An arginine-rich protein surface poses a double problem for a binder: each arginine ends in a charged group that needs water or a polar partner, yet its stem is greasy. The site on this UrcA family protein from Sphingomonas mixed such residues with nonpolar side chains and exposed backbone, across strands, loops and an adjoining helix. A 63-residue minibinder was mutated against it, and each variant was compared with the parent sequence, meaning the best design up to that point. Every structure and every effect on binding described here was predicted by computation, and none was measured.

Target sequence: MPPETSGRLRIGAVKLLPIVALTLATTASPVMAQDHVVTLDHRSGSVEARYRGAVMVTHRQIGAVAPGGRASTLRCTWHADLAVTREARGTVGIAASRSFGRDGLFAGSRPGWCDTARRAIADEVASRAGEVDTHLRALAQEDHAPLRAELDRLHAGIGA

Starting binder sequence: SEERLKKMKELLERFKNDPEPKEKADEYFKEMLKILGEGLLSSKEFKVLMEFADYYEKVKAQN

Folding the sequences together gives this model.
């Protein structure tokens, strides 16, 4: 991707320079959020772990507009990642947080400009909420061992 | 599908081996679009498409 370089024009507060492949316009946007809460028993007491999952969609505009009335090759490609934040709280001020996730839950491409495809892509991702819930629960299950290790360390530091 | 993925890989290899890549890049891109159609891509298909897009942009940026 050819980013801004010295000698390029600057346009006010908006930096509108790249012709194609605007990865600078690639912001991961949340299109869905889900919560999953579990309670774990630990030597330090009962611990509540709240897993908040957000599905983040990244778009990439590829192709070119054809001059002289030729057909455009514009394509909006996209992928969806699951970002998870876990916050665990115990009964005696124990707190443990972690951020993790799973890349590439879904991917696709659509003809045309990403700006016009954003809503349809978000709707497609939203229609897969059941698959997202399955991934979130699987990630939460995988997190139980790391969480217990964190709790063991915190408990040893308090109760020793 | 397996067949779509195979076609995408073959097209990418032909593009990478073409002696006139800048001049033919848009033709290769149009062929890729015919293979893709619409809808979801598998993880493997998405990786090939991203590799194709990266090469396309590299070639178009050459002087």
């Amino acid at each position: 991707m050819p980013p801004e370089t010295s000698g390029r024009l600057r346009i006010g507060a908006v930096k509108l320079l790249p012709i194609v492949a605007l990865t600078l316009a690639t912001t991961a946007s949340p299109v869905m959020a889900q919560d999953h809460v579990v309670t774990l028993d630990h030597r330090s007491g009962s611990v509540e772990a709240r897993y908040r999952g957000a599905v983040m969609v990244t778009h990439r505009q590829i192709g070119a507009v054809a001059p002289g009335g030729r057909a455009s090759t514009l394509r909006c490609t996209w992928h969806a990642d699951l970002a998870v934040t876990r916050e665990a709280r115990g009964t005696v001020g124990i707190a443990a947080s972690r951020s993790f996730g799973r890349d590439g839950l879904f991917a696709g491409s659509r003809p045309g400009w990403c700006d016009t495809a954003r809503r349809a892509i978000a709707d497609e991702v939203a229609s897969r909420a059941g698959e997202v819930d399955t991934h979130l629960r699987a990630l939460a299950q995988e997190d139980h061992a790391p969480l217990r290790a964190e709790l063991d360390r915190l408990h040893a530091g308090i109760g020793a | 599908s397996e067949e779509r993925l195979k076609k995408m890989k073959e097209l990418l290899e032909r593009f990478k081996n073409d002696p006139e890549p800048k001049e033919k890049a848009d033709e290769y891109f149009k062929e890729m679009l015919k293979i893709l159609g619409e809808g979801l891509l598998s993880s493997k298909e998405f990786k090939v498409l991203m590799e194709f897009a990266d090469y396309y942009e590299k070639v178009k940026a050459q002087n």

## Variant 1: K30Q

K30Q ranked worse than the starting design. In the binder's second helix, K30 had rested against T73 in a target loop. Glutamine is shorter and uncharged, and may have covered that threonine less well, but the variant had no dependable placement on the target from which to judge. Lysine was kept.

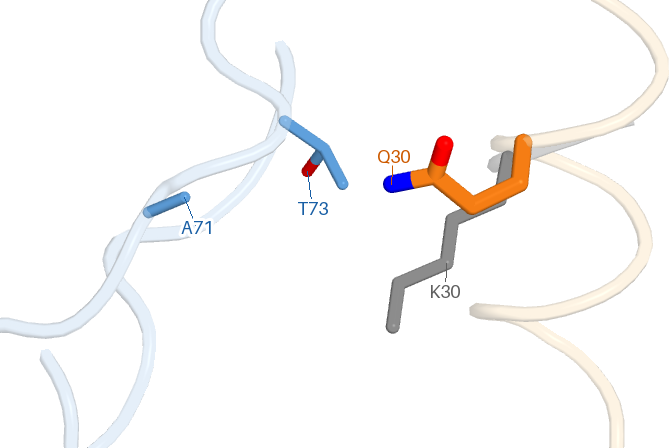
K30Q near target A71 and T73, with the old side chain in gray, the new one in orange and target residues in blue. Dashes in these pictures mark polar contacts in a single prediction; the description keeps to bonds found in a majority of the models.

## Variant 2: K30V

With K30V, computed binding went down sharply. No reliable complex emerged to show what became of the contact with target T73. Valine is short, branches close to the backbone and favors helices less than lysine or glutamine, so poor reach or a less stable helix could explain the larger penalty.

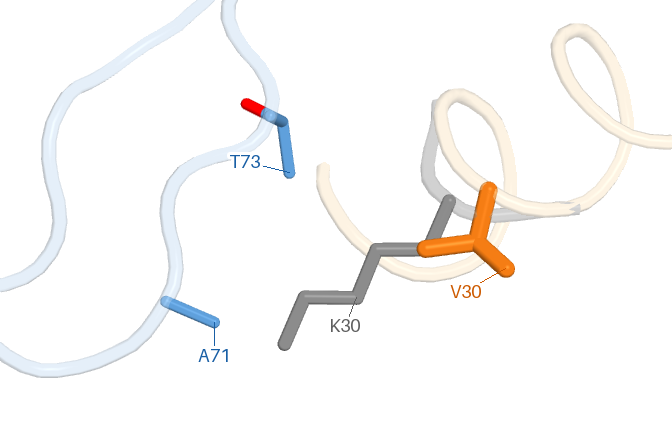
K30V beside target A71 and T73.

## Variant 3: L41S+A53I

L41S+A53I came out far behind in the prediction. Binder loop residue L41 had lain against target G108 and made a backbone hydrogen bond with A107, while A53, in the third helix, met target I62. Serine could have stripped away nonpolar cover, and isoleucine could have crowded a close fit. The binding geometry was uncertain, and the two effects could not be separated.

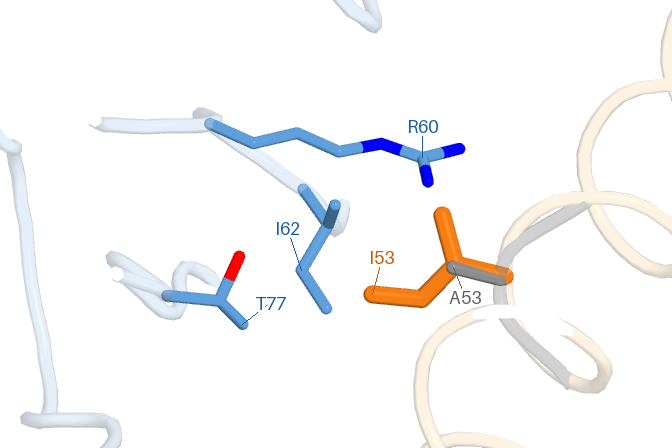
A53I with target R60, I62 and T77, the variant laid onto the earlier design's pose.

## Variant 4: F29A

F29A ranked far worse. From the binder's second helix, the ring of F29 had spanned target I62, G63 and T73, where a strand meets a loop. The alanine variant could not be placed with confidence, plausibly because a methyl group left most of this patch uncovered.

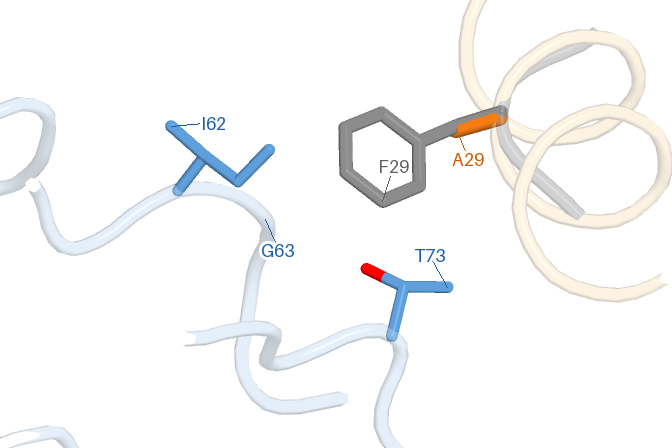
F29A facing target I62, G63 and T73.

## Variant 5: F29Y+L40Y+L41F

Computed binding fell steeply for F29Y+L40Y+L41F. These mutations added a hydroxyl to the ring facing target I62 and put aromatic rings in the binder's loop, where L40 had touched target W78 and R128, and L41 had touched G108. Crowding or a buried hydroxyl may have hurt, but without a trustworthy model no single mutation could be blamed.

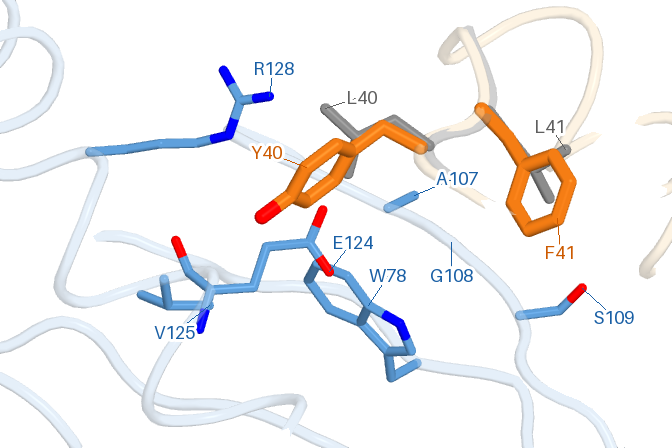
L40Y and L41F among target W78, A107, G108 and R128, superimposed on the earlier design's pose.

## Variant 6: F29V

F29V also finished far behind the parent sequence in the prediction, and its position on the target was unresolved. Valine preserved the nonpolar character of the side chain facing target I62, G63 and T73, but little of its length. Together with the alanine result, this suggested that the position needed reach as well as hydrophobicity.

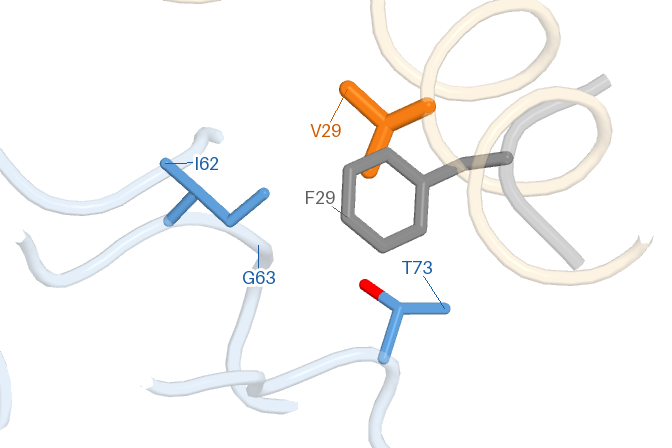
F29V opposite target I62, G63 and T73.

## Variant 7: F29M+E38F

The pair F29M+E38F ranked far worse. Methionine offered a long, flexible replacement for the ring at target I62, while phenylalanine displaced a charged binder loop residue that had leaned on target P111. Aromatic rings often stack well with proline, yet no convincing complex resulted. Either mutation, or their combination, could have been responsible.

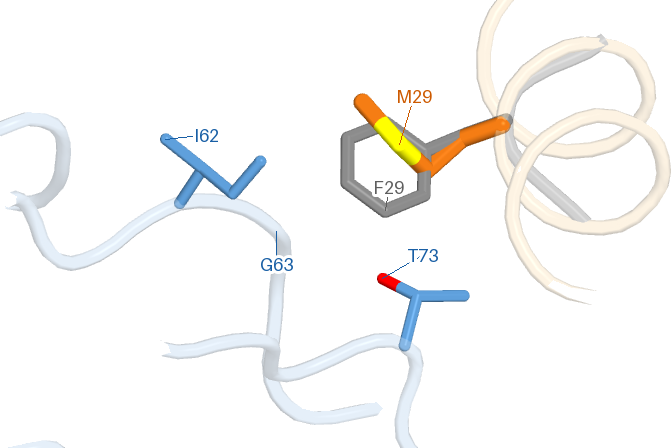
F29M with target I62, G63 and T73, overlaid on the earlier design's pose.

## Variant 8: F29W+E38W+D54N

F29W+E38W+D54N sent computed binding far down. Bulky indoles replaced the side chains that had met target I62 and P111, and asparagine removed the charge with which D54, in the binder's third helix, had formed a salt bridge to target R60. Both crowding and lost attraction were plausible, and the uncertain model could not distinguish them.

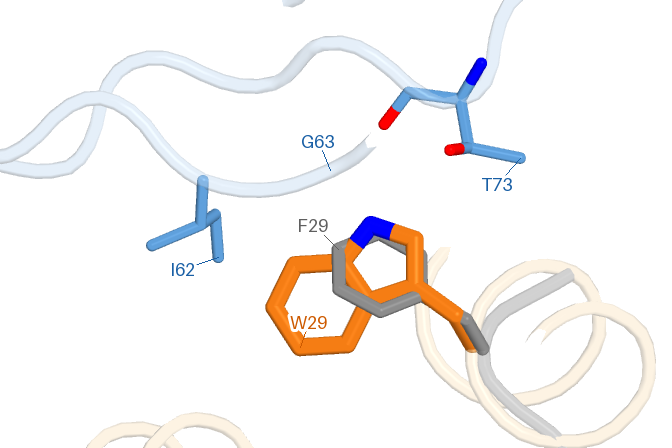
F29W against target I62, G63 and T73, shown in the earlier design's pose.

## Variant 9: D54S

On its own, D54S ranked far worse. Serine can form hydrogen bonds, but it lacks the charge and reach that had let aspartate pair with target R60. No reliable arrangement was found for the variant, which suggested that this salt bridge helped to anchor the third helix. The starting design remained the parent sequence.

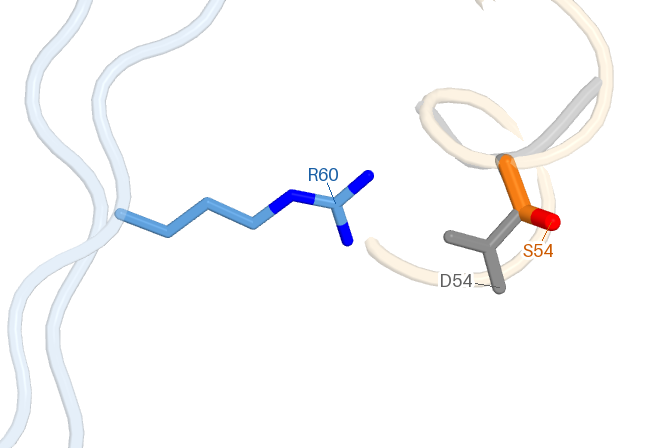
D54S and target R60, with the variant laid onto the earlier design's pose.

## Variant 10: E38L+L49M

E38L+L49M came out far behind in the prediction. Binder E38 had touched target P111, whereas L49 in the third helix had only grazed T77 and S109. The complex was too uncertain to interpret. Every nonpolar replacement for E38 had now fared badly, hinting at a preference for a polar residue, although each had come with other mutations.

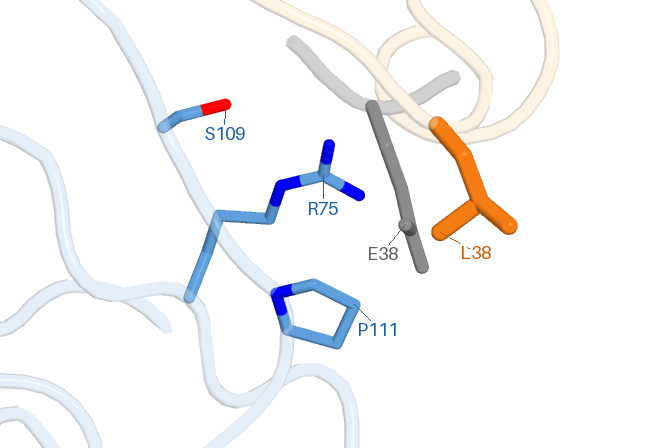
E38L near target R75, S109 and P111, superimposed on the earlier design's pose.

## Variant 11: S43L+M50E

S43L+M50E ranked better and became the parent sequence. Both mutations lay in the binder's third helix. Position 43 merely brushed target G104 before and after, but position 50 exchanged methionine's contact with target T77 for a salt bridge to R60, joining binder D54 and E57 around that arginine.

A backbone hydrogen bond also appeared between binder G39 and target S109. The added charge pairing was an attractive explanation for the gain, though neither mutation was tried alone.

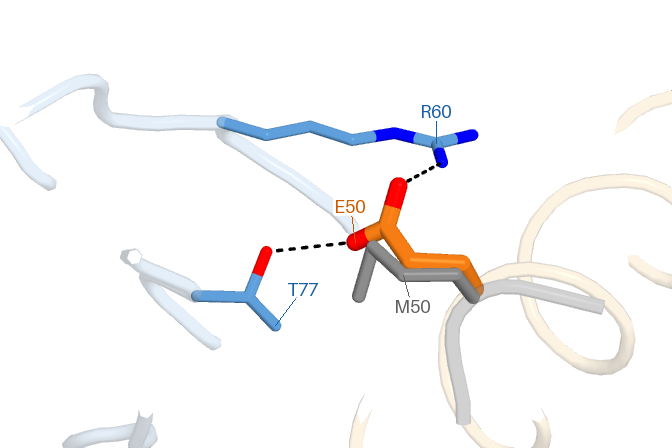
M50E with target R60 and T77.

## Variant 12: E57V

Computed binding went down with E57V, which was not kept. Binder E57 had formed a salt bridge with target R60, and valine touched target T23 instead. That nonpolar contact apparently did not repay the loss, even with other acidic residues still available to the arginine.

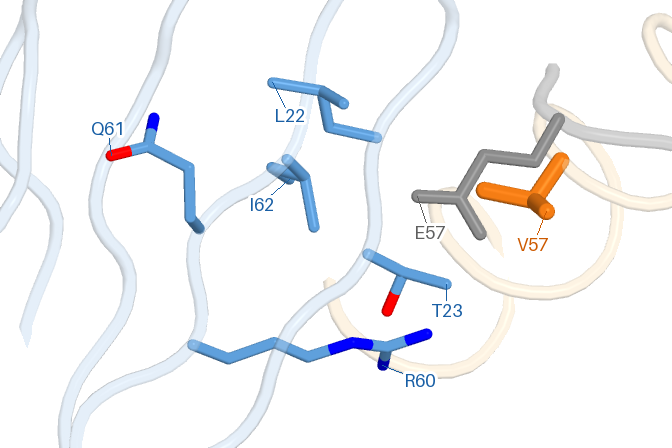
E57V among target T23, R60, Q61 and I62.

## Variant 13: E10K

E10K came out ahead in the prediction and was carried forward. Neither glutamate nor lysine at this position in the binder's first helix made a lasting contact with the target, so the contacts did not explain the gain. The charge reversal may have acted within the binder itself.

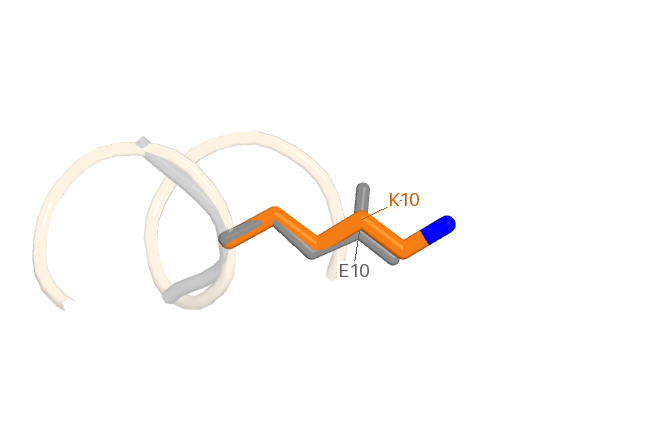
E10K, with no target residue close enough to be drawn.

## Variant 14: G37Y+F46N+E57G

G37Y+F46N+E57G ranked far worse than the parent sequence. The binder's G37 had hydrogen-bonded through its backbone to target R75, F46 had nestled against W78, H79 and A107, and E57 had paired with R60. The mutations could have restricted the loop, uncovered a largely nonpolar patch and removed a salt bridge all at once. No dependable complex was obtained, and their separate costs were unknown.

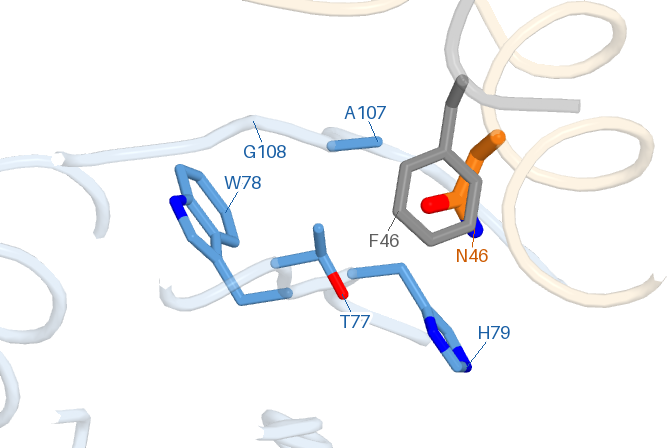
F46N beside target W78, H79 and A107.

## Variant 15: L40F

L40F lowered computed binding and was set aside. Leucine in the binder's loop had touched target W78, E124 and R128, between a strand and the helix. Phenylalanine kept these neighbors and also reached F106, so the contacts alone did not account for the decline. A broader contact was not necessarily a better fit in this sequence.

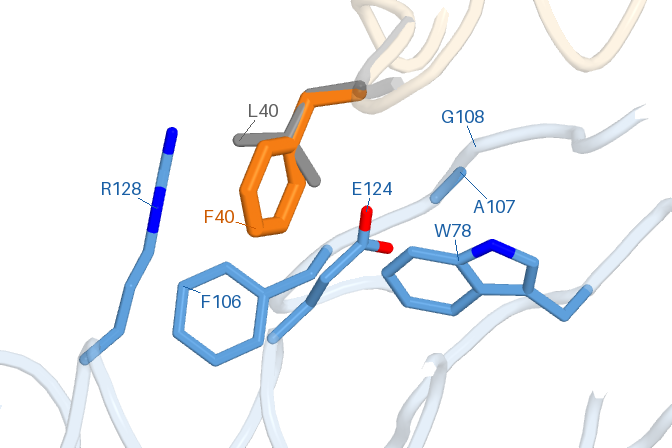
L40F among target W78, F106, E124 and R128.

## Variant 16: F29M+L33N+L40F

F29M+L33N+L40F ranked far better and became the parent sequence. Binder L33, in the second helix, had simply lain against target T73 and R75. N33 stayed against R75, hydrogen-bonded to it through both side chain and backbone, and also bonded to the backbone of T73. An amide, able to donate and accept hydrogen bonds, seemed well suited to these polar groups.

M29 retained target I62 and T73 and traded G63 for R75, while F40 again reached F106. Elsewhere, binder D26 gained a hydrogen bond to T73, Y56 covered G63, and E38 shifted from P111 to R110.

L40F had lost alone, and F29M had lost alongside E38F. The asparagine's hydrogen bonds may therefore have driven the gain, or the mutations may have worked only together; L33N was never isolated.

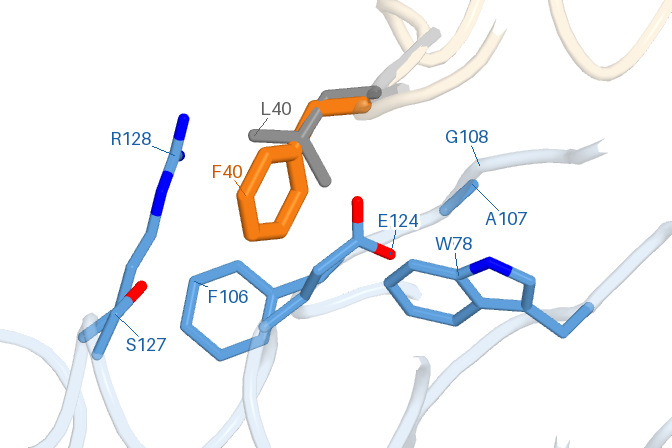
L40F with target W78, F106, E124 and R128.

## Variant 17: K30Q

This time K30Q ranked about level with the parent sequence, and lysine stayed. Glutamine touched target T73 just as lysine had. The same mutation had been costly in the starting design, so the new hydrogen bonds around T73 may have made the interface less dependent on this side chain.

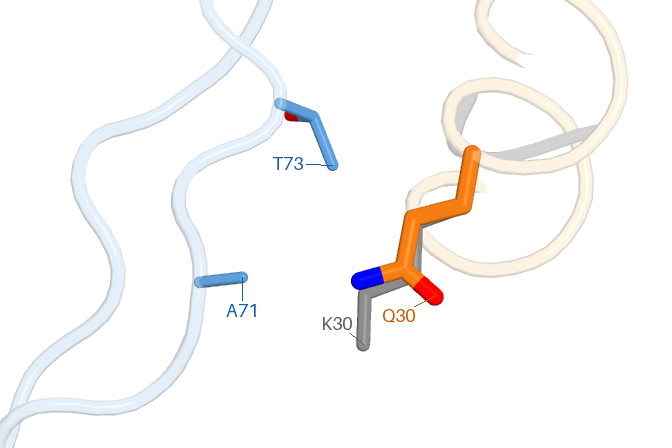
K30Q next to target A71 and T73.

## What the predictions favored

The best design overall was variant 16, which carried E10K+F29M+L33N+L40F+S43L+M50E. It ranked far better than the starting design, and its interface was predicted with confidence.

Final binder sequence: SEERLKKMKKLLERFKNDPEPKEKADEYMKEMNKILGEGFLSLKEFKVLEEFADYYEKVKAQN

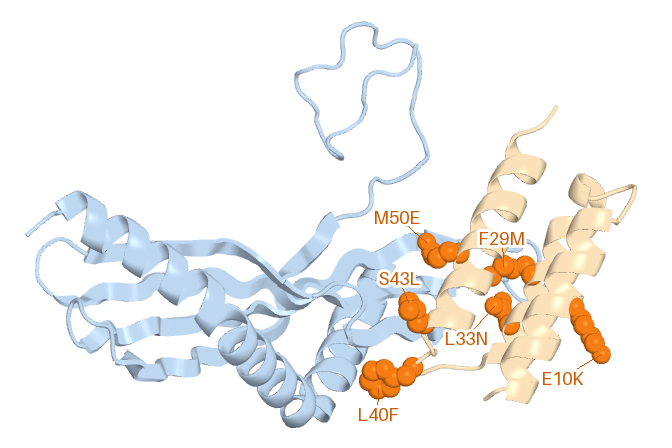
The whole final complex, with the target in pale blue, the binder in pale orange and the side chains that differ from the start as orange spheres.

The predictions favored acidic side chains at binder positions 50, 54 and 57 around target R60, with the clearest evidence at 54 and 57. Around target T73 and R75, they favored hydrogen-bonding partners, supplied by D26, N33 and the backbone of G37. Position 29 appeared to need a long nonpolar side chain against target I62, with methionine serving in the final combination, and position 30 suited lysine or, in that setting, glutamine.

The binder's loop bonded backbone to backbone, G39 with target S109 and L41 with A107, while E38 formed a salt bridge to R110 in the final model. Nonpolar side chains at 40 and 46 covered target W78, although phenylalanine at 40 was favored only in combination.

The predictions argued against short side chains at 29, valine at 30 and removal of the charge at 54 or 57. Nonpolar residues at 38, polar ones at 41 or 46, and added bulk at 37 or 53 were also suspect, though all were tried only alongside other mutations.